# Nanobody edits against a peptidase C1A papain C-terminal domain-containing protein

The target was a peptidase C1A papain C-terminal domain-containing protein from Onchocercidae.

Target sequence: MPEGDEMQLQEALANIGPISVAVDARYLSLYDRGIFTRANCSSEELDHGVLVVGYGTEEVRGKNLDYWIVKNSWGKDWGENGYFRLARNKKNMCGIASAASYPIVPKEMIMSLMD

Starting nanobody, numbered sequentially along the chain: QVQLVESGGGLVQAGGSLRLSCAVSGRTFSINAVGWFRQAPGKEREFVATILARVPFTLYADSVKGRFTISRDTAKNMVFLQMNSLKIEDTALYYCAVVVRARYYSLRGTGEADYWGQGTQVTVSS

This is the structural model for those sequences.
């Protein structure tokens, strides 16, 4: 599930550190600044590797907009000094959580933590 | 426990520059982000700039972008805000703040900060 996948990515970032992921980058070339949000960005047609290095929330007009902080490889003159912010918890935007390289925690290990 | 002390405020003419400092002490290894905020009379405290502790990512409010630069000296546990081309509307009490709760969480909103300094006054005159 997209929201569950992004929650796993957030936990992985907090516990492991920066996470290598793949995204649909077809609409990123003109990105300049701000929180990138595209309805037609694919969660399945991933074509570019990037590094998730942080996350946060920005309040805009009384609404919280969650974002990922992502390091790109297109130089410091692109985006926000070589980084972009990508909408977080918005249906796995651009596939940010689809091909993340991090360990999968088995259900058996999780169930053994409580009693 | 983290303690924050701001300094470097003062009176400056419009178009001038100031450099604010935030000295950080205590459990500094737990700091994940540092930010600058400001509060003008009669207004709510607002975000100015932030820097992450573990990656060189910075973020600025639109109103200060291109004029202000946040930086840090990790060896001295200092964070700085270089303020250039100051405007009358930059007049405010400036606070530094930190996040210790989450390793890679950026600091953007006032409710996200774990510790605050007492602030340093910046007054810009015409």
């Amino acid at each position: 599930m997209p929201e569950g996948d992004e929650m796993q990515l957030q936990e992985a970032l907090a516990n492991i550190g920066p996470i290598s992921v793949a995204v649909d980058a077809r609409y990123l070339s003109l990105y300049d600044r701000g929180i990138f949000t595209r309805a037609n960005c694919s969660s399945e047609e991933l074509d570019h590797g990037v590094l998730v290095v942080g996350y946060g929330t920005e309040e805009v007009r009384g609404k919280n907009l969650d974002y990922w902080i992502v390091k790109n490889s297109w130089g410091k003159d692109w985006g926000e000094n070589g980084y972009f912010r990508l909408a977080r918890n918005k249906k796995n935007m651009c596939g940010i959580a689809s091909a993340a390289s991090y360990p999968i925690v088995p259900k058996e290990m999780i169930m053994s933590l409580m009693d | 426990q983290v303690q924050l002390v701001e300094s470097g405020g003062g009176l400056v003419q419009a178009g001038g520059s100031l450099r604010l400092s935030c000295a950080v002490s205590g459990r500094t290894f737990s700091i994940n982000a540092v930010g600058w905020f400001r509060q003008a009379p009669g207004k709510e405290r607002e975000f100015v700039a932030t820097i992450l502790a573990r990656v060189p990512f910075t973020l600025y409010a639109d109103s200060v972008k291109g004029r202000f630069t946040i930086s840090r000296d990790t060896a001295k546990n200092m964070v700085f805000l270089q303020m250039n081309s100051l405007k009358i509307e930059d007049t405010a009490l400036y606070y530094c703040a930190v996040v210790v709760r989450a390793r890679y969480y950026s600091l953007r909103g006032t409710g996200e900060a774990d510790y605050w300094g007492q602030g340093t006054q910046v007054t810009v005159s015409s």

All structures and binding outcomes here came from prediction, and nothing was measured.

## Y to W at position 105

Binder Y105, in CDR3, rested against Y55 and G56 on a target strand. With W in its place, the design ranked far worse and the edit was dropped. The binder could no longer be placed reliably, so the cause is uncertain, but the larger ring may not have fitted.

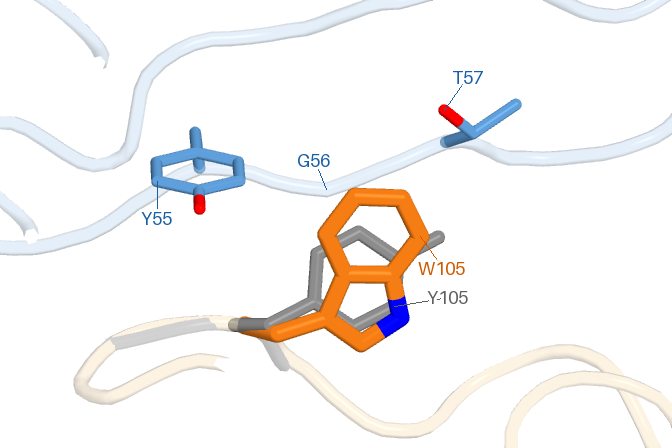
Y to W at binder position 105 beside target Y55, G56 and T57, with the old side chain gray, the new one orange and target residues blue. Throughout, dashed lines are the polar contacts of just the one model drawn; only those that persist from model to model count as bonds in the text.

## L to F at position 59

In CDR2, binder L59 leaned on target R85. Changing it to F was predicted to destabilize the complex severely, and L stayed. No dependable binding mode emerged; a rigid ring may have needed more room than the branched leucine.

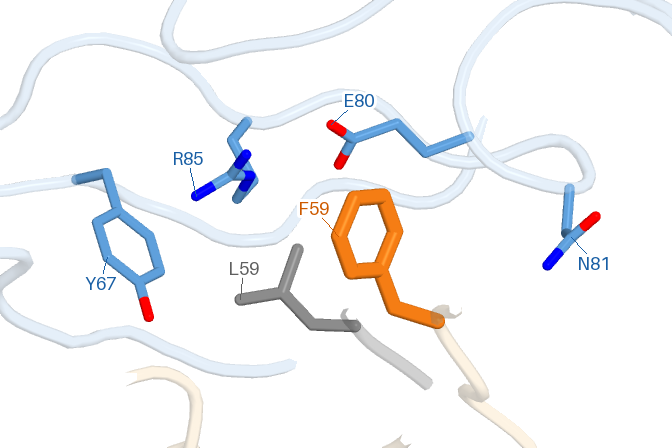
L to F at binder position 59, with target Y67, E80, N81 and R85.

## G to Q at position 109

Binder G109, in CDR3, had no consistent contact with the target. The edit to Q ranked better, giving a new best design so far. Q109 lay against target E58 and E59 and hydrogen-bonded to the E59 backbone. A long polar side chain probably reached a surface that glycine could not.

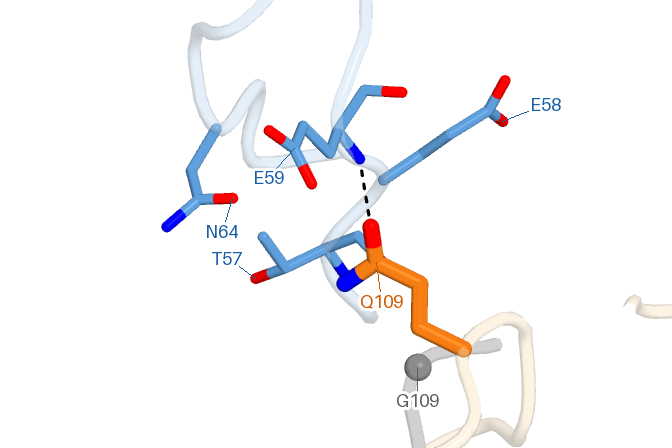
G to Q at binder position 109, with target T57, E58, E59 and N64.

## E to R at position 112

Binder E112, also in CDR3, only grazed target T57. Reversing its charge was computed to be strongly unfavorable, and the edit was discarded. R112 found no lasting partner, while binder Q109 lost its contact with target E58 and its hydrogen bond to E59. The damage may have been indirect, through a change in loop shape.

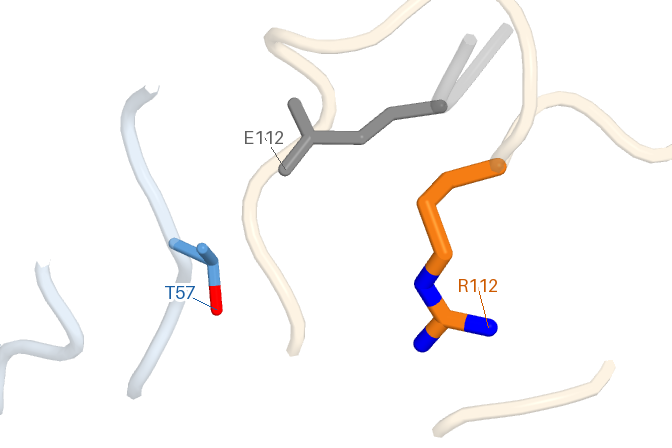
E to R at binder position 112, with target T57.

## Y to R at position 105

This trial exchanged binder Y105, still against target Y55 and G56, for R. The design was predicted to bind better, and the edit was carried forward. R105 kept the Y55 contact and hydrogen-bonded to target T57, despite the like charge of target R88 nearby. Elsewhere, binder V55 reached target Y83, and binder S106 lost a hydrogen bond to target Y67. Arginine probably suited the spot because its flexible stem could lie along a ring while its tip donated a hydrogen bond.

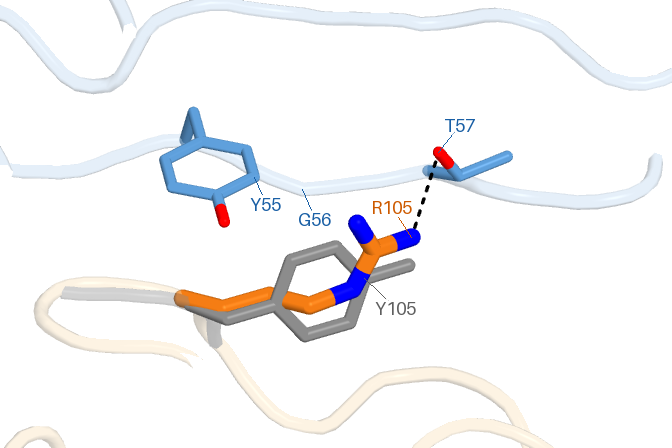
Y to R at binder position 105, with target Y55, G56 and T57.

## Y to K at position 104

The ring of binder Y104, in CDR3, sat against target L13, G17 and P18, and its backbone hydrogen-bonded to that of target Y55. The K variant ranked far worse than the best design so far and was set aside. K104 kept the backbone bond, touched L13 and Y55, and hydrogen-bonded to the L13 backbone. However, it left G17 and P18, and binder V55 lost target Y83. A thin, charged chain seemed a poor substitute for a ring on this nonpolar patch.

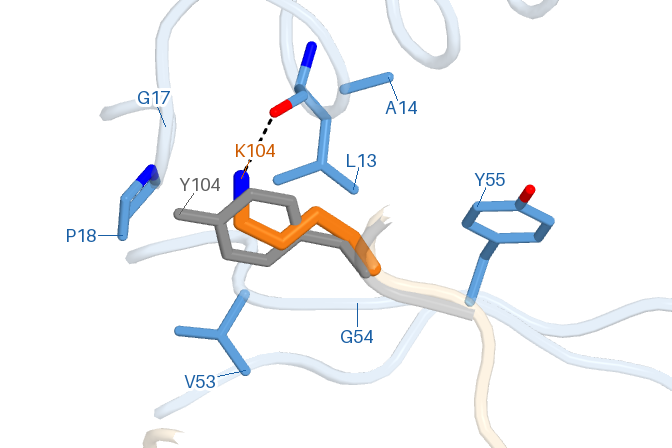
Y to K at binder position 104, with target L13, A14, G17, P18, V53, G54 and Y55.

## F to M at position 57 and L to W at position 59

In CDR2, binder F57 covered target I69, Y83 and R85, and binder L59 also met R85. Together, the edits were predicted to destabilize the complex greatly, and neither was kept. The binder's placement became uncertain. Losing one ring or crowding in another could have been responsible, but this trial could not separate them.

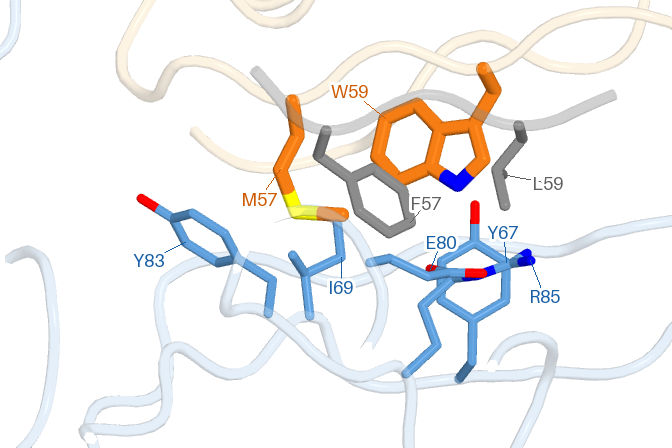
F to M at binder position 57 and L to W at position 59, with target Y67, I69, E80, Y83 and R85.

## L to W at position 52 and S to V at position 106

Binder L52, in CDR2, touched target I69, while binder S106, in CDR3, shared a backbone hydrogen bond with target Y55. The pair of edits ranked far worse and was dropped. Without a trustworthy model of the complex, neither could be singled out, although W may have been too bulky beside I69.

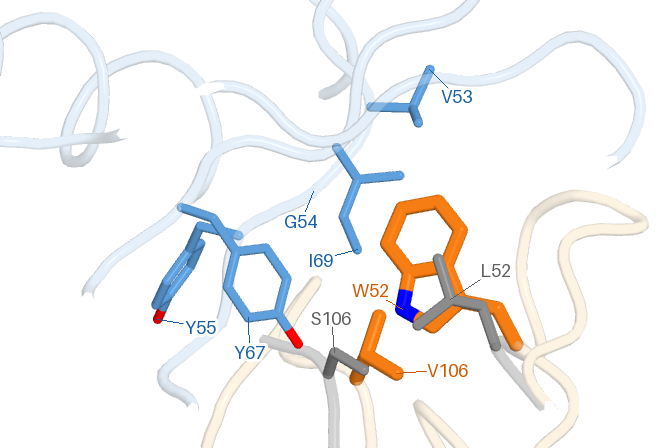
L to W at binder position 52 and S to V at position 106, with target V53, G54, Y55, Y67 and I69.

## R to F at position 105

Binder R105 lay along target Y55 and hydrogen-bonded to target T57. With F there, predicted binding was much worse, so R remained. F105 contacted target L13, A14, G54 and Y55 and formed a backbone hydrogen bond with Y55, but the T57 bond was gone and binder Q109 lost target E58. Since L13 and the Y55 backbone had been partners of binder Y104, the loop had probably slipped out of register.

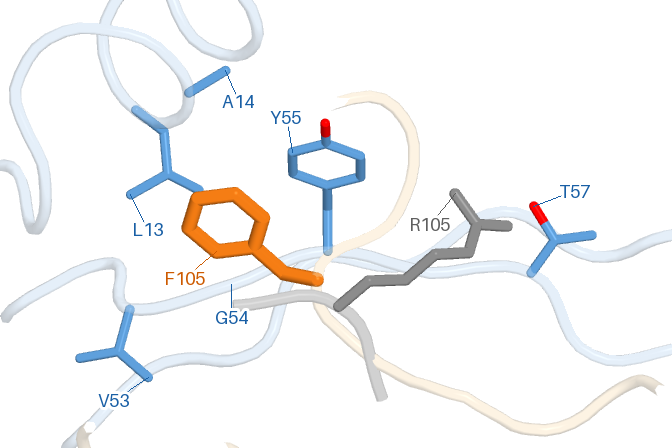
R to F at binder position 105, with target L13, A14, V53, G54, Y55 and T57.

## R to S at position 103 and R to Y at position 105

Binder R103, in CDR3, rested on A14 in a target helix and hydrogen-bonded to its backbone; binder R105 engaged target Y55 and T57. Replacing both was computed to be highly unfavorable, and both arginines stayed. S103 still touched A14 but without the hydrogen bond, and Y105 returned to target Y55 and G56. Binder S106 gained hydrogen bonds to target Y67 and the Y55 backbone, while binder V55 lost target Y83. Undoing the earlier gain at 105 likely explained part of the drop, and the missing A14 bond may have added to it.

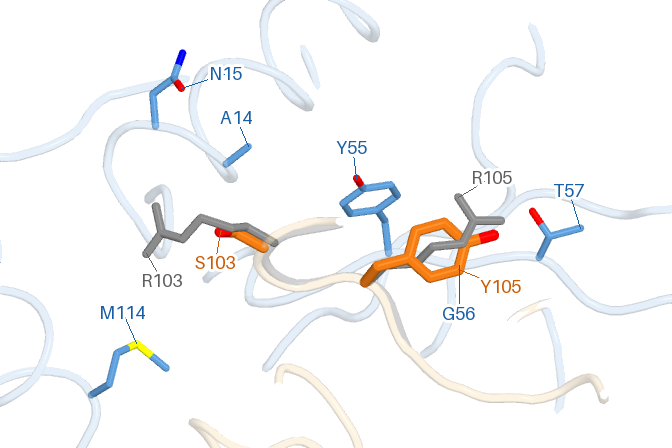
R to S at binder position 103 and R to Y at position 105, with target A14, N15, Y55, G56, T57 and M114.

## V to L at position 55 and S to I at position 106

Binder V55, in CDR2, touched target V53 and Y83, and binder S106 paired with the backbone of target Y55. This combination ranked worse and was not adopted. I106 kept the backbone bond and added contacts with target Y67 and I69, but L55 touched only V53. Binder L52 also lost target I69, and binder Q109 lost target E58. These losses may have outweighed the new packing.

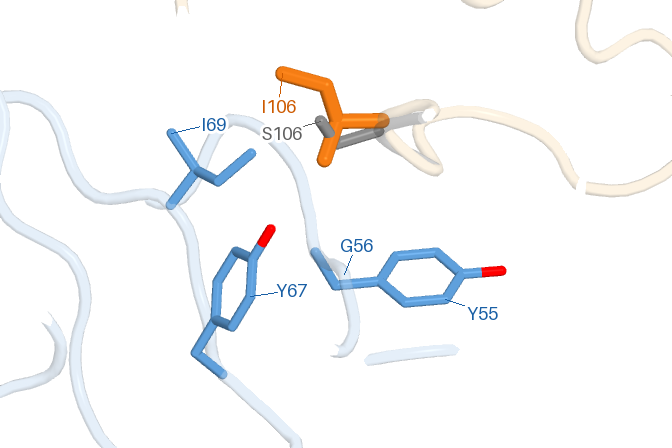
S to I at binder position 106, with target Y55, G56, Y67 and I69.

## L to P at position 59 and Y to S at position 104

Binder L59 met target R85, while binder Y104 covered target L13, G17 and P18 and bonded to the Y55 backbone. The doubly edited design was predicted to bind far worse and was discarded. It had no reliable position on the target. Proline could have distorted the binder's backbone and serine could have left the nonpolar patch bare, but their effects were not separable.

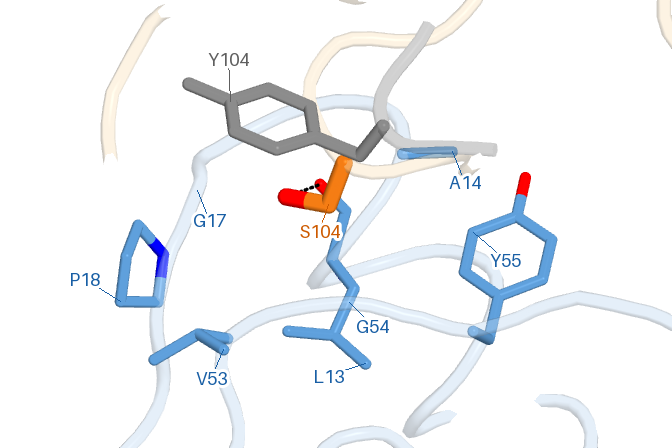
Y to S at binder position 104, with target L13, A14, G17, P18, V53, G54 and Y55.

## Y to F at position 104

This edit removed only the hydroxyl from binder Y104, whose ring met target L13, G17 and P18. The ranking was about the same, and Y was retained. F104 kept all three contacts and the backbone bond to target Y55, suggesting that the ring mattered and the hydroxyl added little.

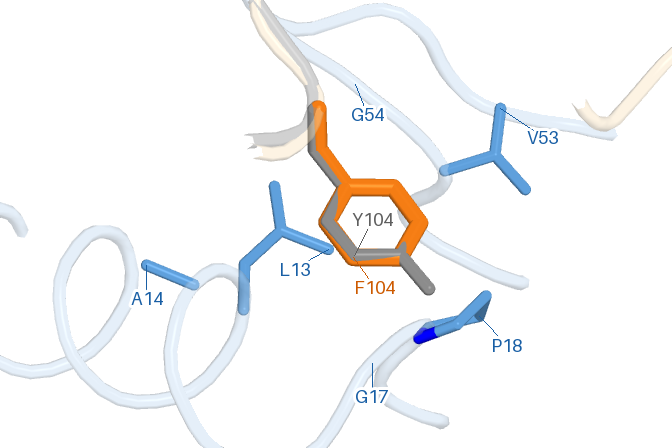
Y to F at binder position 104, with target L13, A14, G17, P18, V53 and G54.

## V to F at position 55 and S to I at position 106

Binder V55 still touched target V53 and Y83, and binder S106 still bonded to the target Y55 backbone. These edits were predicted to stabilize the complex, and both entered the best design so far. F55 held V53 and Y83 and extended to target P18. I106 kept its backbone bond and again reached target Y67 and I69, though binder Q109 lost target E58.

The earlier L55 and I106 variant differed only at position 55, so F outperformed L in this setting, probably by spanning more nonpolar surface. The contribution of I106 alone remained unknown.

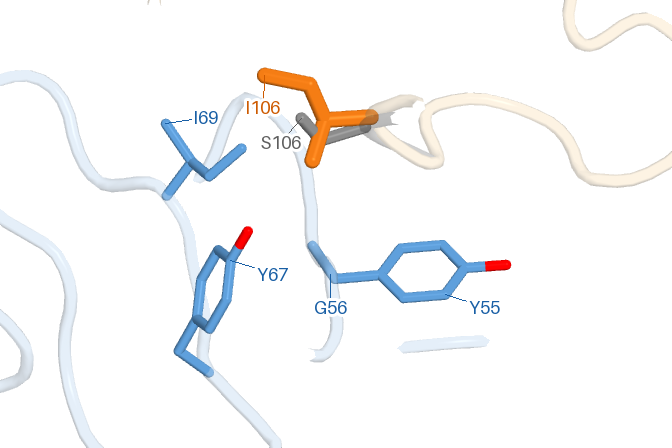
S to I at binder position 106, with target Y55, G56, Y67 and I69.

## F to M at position 57

Binder F57, lying across target I69, Y83 and R85, was now changed on its own. The M variant ranked far worse, and F stayed. M57 touched the same three residues, and binder Q109 gained a contact with target T57, so the contacts alone did not explain the drop. A flat, rigid ring may have fitted more snugly than a flexible chain.

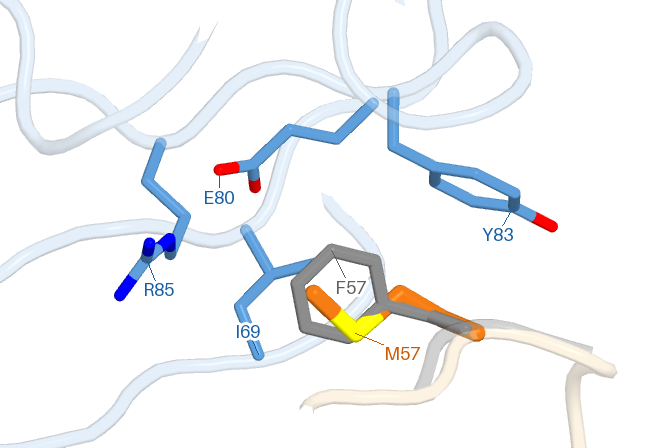
F to M at binder position 57, with target I69, E80, Y83 and R85.

## F to I at position 57

Here a branched side chain replaced the binder F57 ring over target I69, Y83 and R85. The edit was computed to be very unfavorable and was dropped. The prediction settled on no credible arrangement. Taken with the M variant, this suggested that hydrophobicity without the ring's shape was insufficient.

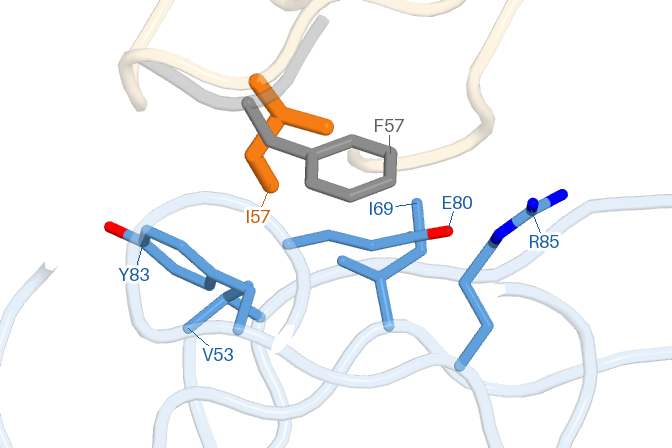
F to I at binder position 57, with target V53, I69, E80, Y83 and R85.

## Q to R at position 109

By now, binder Q109 only brushed target T57, E58, E59 and N64. Switching to R left predicted binding essentially unchanged, and Q was kept. R109 lay against T57 and hydrogen-bonded to N64, so this edge of the interface seemed to accept either long polar residue.

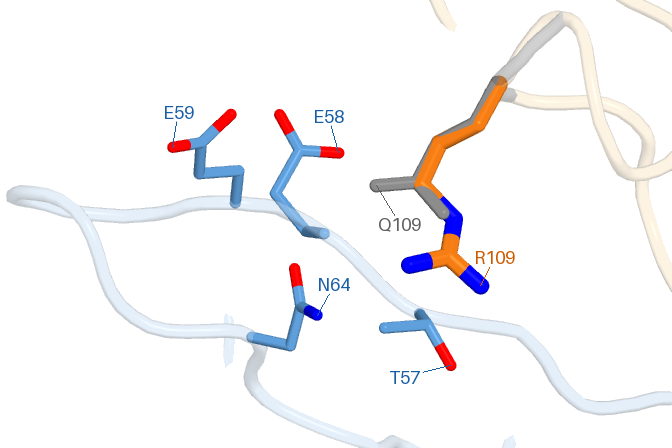
Q to R at binder position 109, with target T57, E58, E59 and N64.

## The design after all trials

The overall best design carried four edits: V to F at position 55, Y to R at 105, S to I at 106 and G to Q at 109. It ranked far better than the start, and its interface was predicted with confidence.

Final sequence: QVQLVESGGGLVQAGGSLRLSCAVSGRTFSINAVGWFRQAPGKEREFVATILARFPFTLYADSVKGRFTISRDTAKNMVFLQMNSLKIEDTALYYCAVVVRARYRILRQTGEADYWGQGTQVTVSS

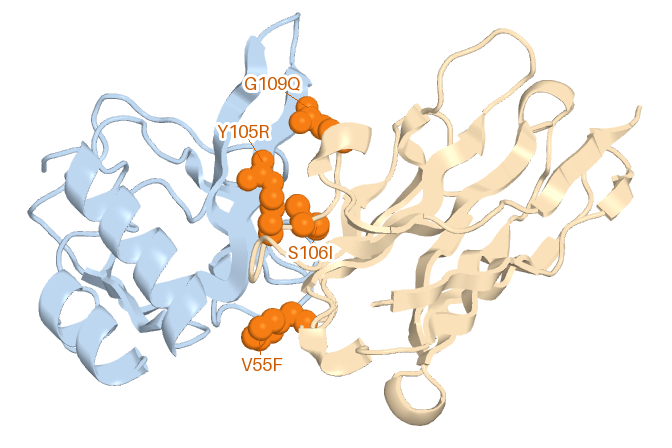
The whole final complex, with the target pale blue, the binder pale orange and side chains that differ from the start as orange spheres.

## What this target wants from a binder

The predictions favored largely nonpolar contacts from CDR2: F55 against target P18, V53 and Y83, and F57 across target I69, Y83 and R85. Binder L52 and L59 flanked them, touching target I69 and R85 respectively.

In CDR3, they favored Y or F at 104 over target L13, G17 and P18, with binder positions 104 and 106 both hydrogen-bonding to the target Y55 backbone. Binder R103 bonded to the target A14 backbone, and R105, which reached target T57, outranked every aromatic tried there. Binder I106 fitted against target Y67 and I69 but brought a gain only alongside F55. Position 109 accepted Q or R.

The predictions disfavored removing the ring at binder position 57 or 104, placing an aromatic at 59, and reversing the charge at 112. New contacts elsewhere did not make up for losing those of the 104 ring or the 105 arginine.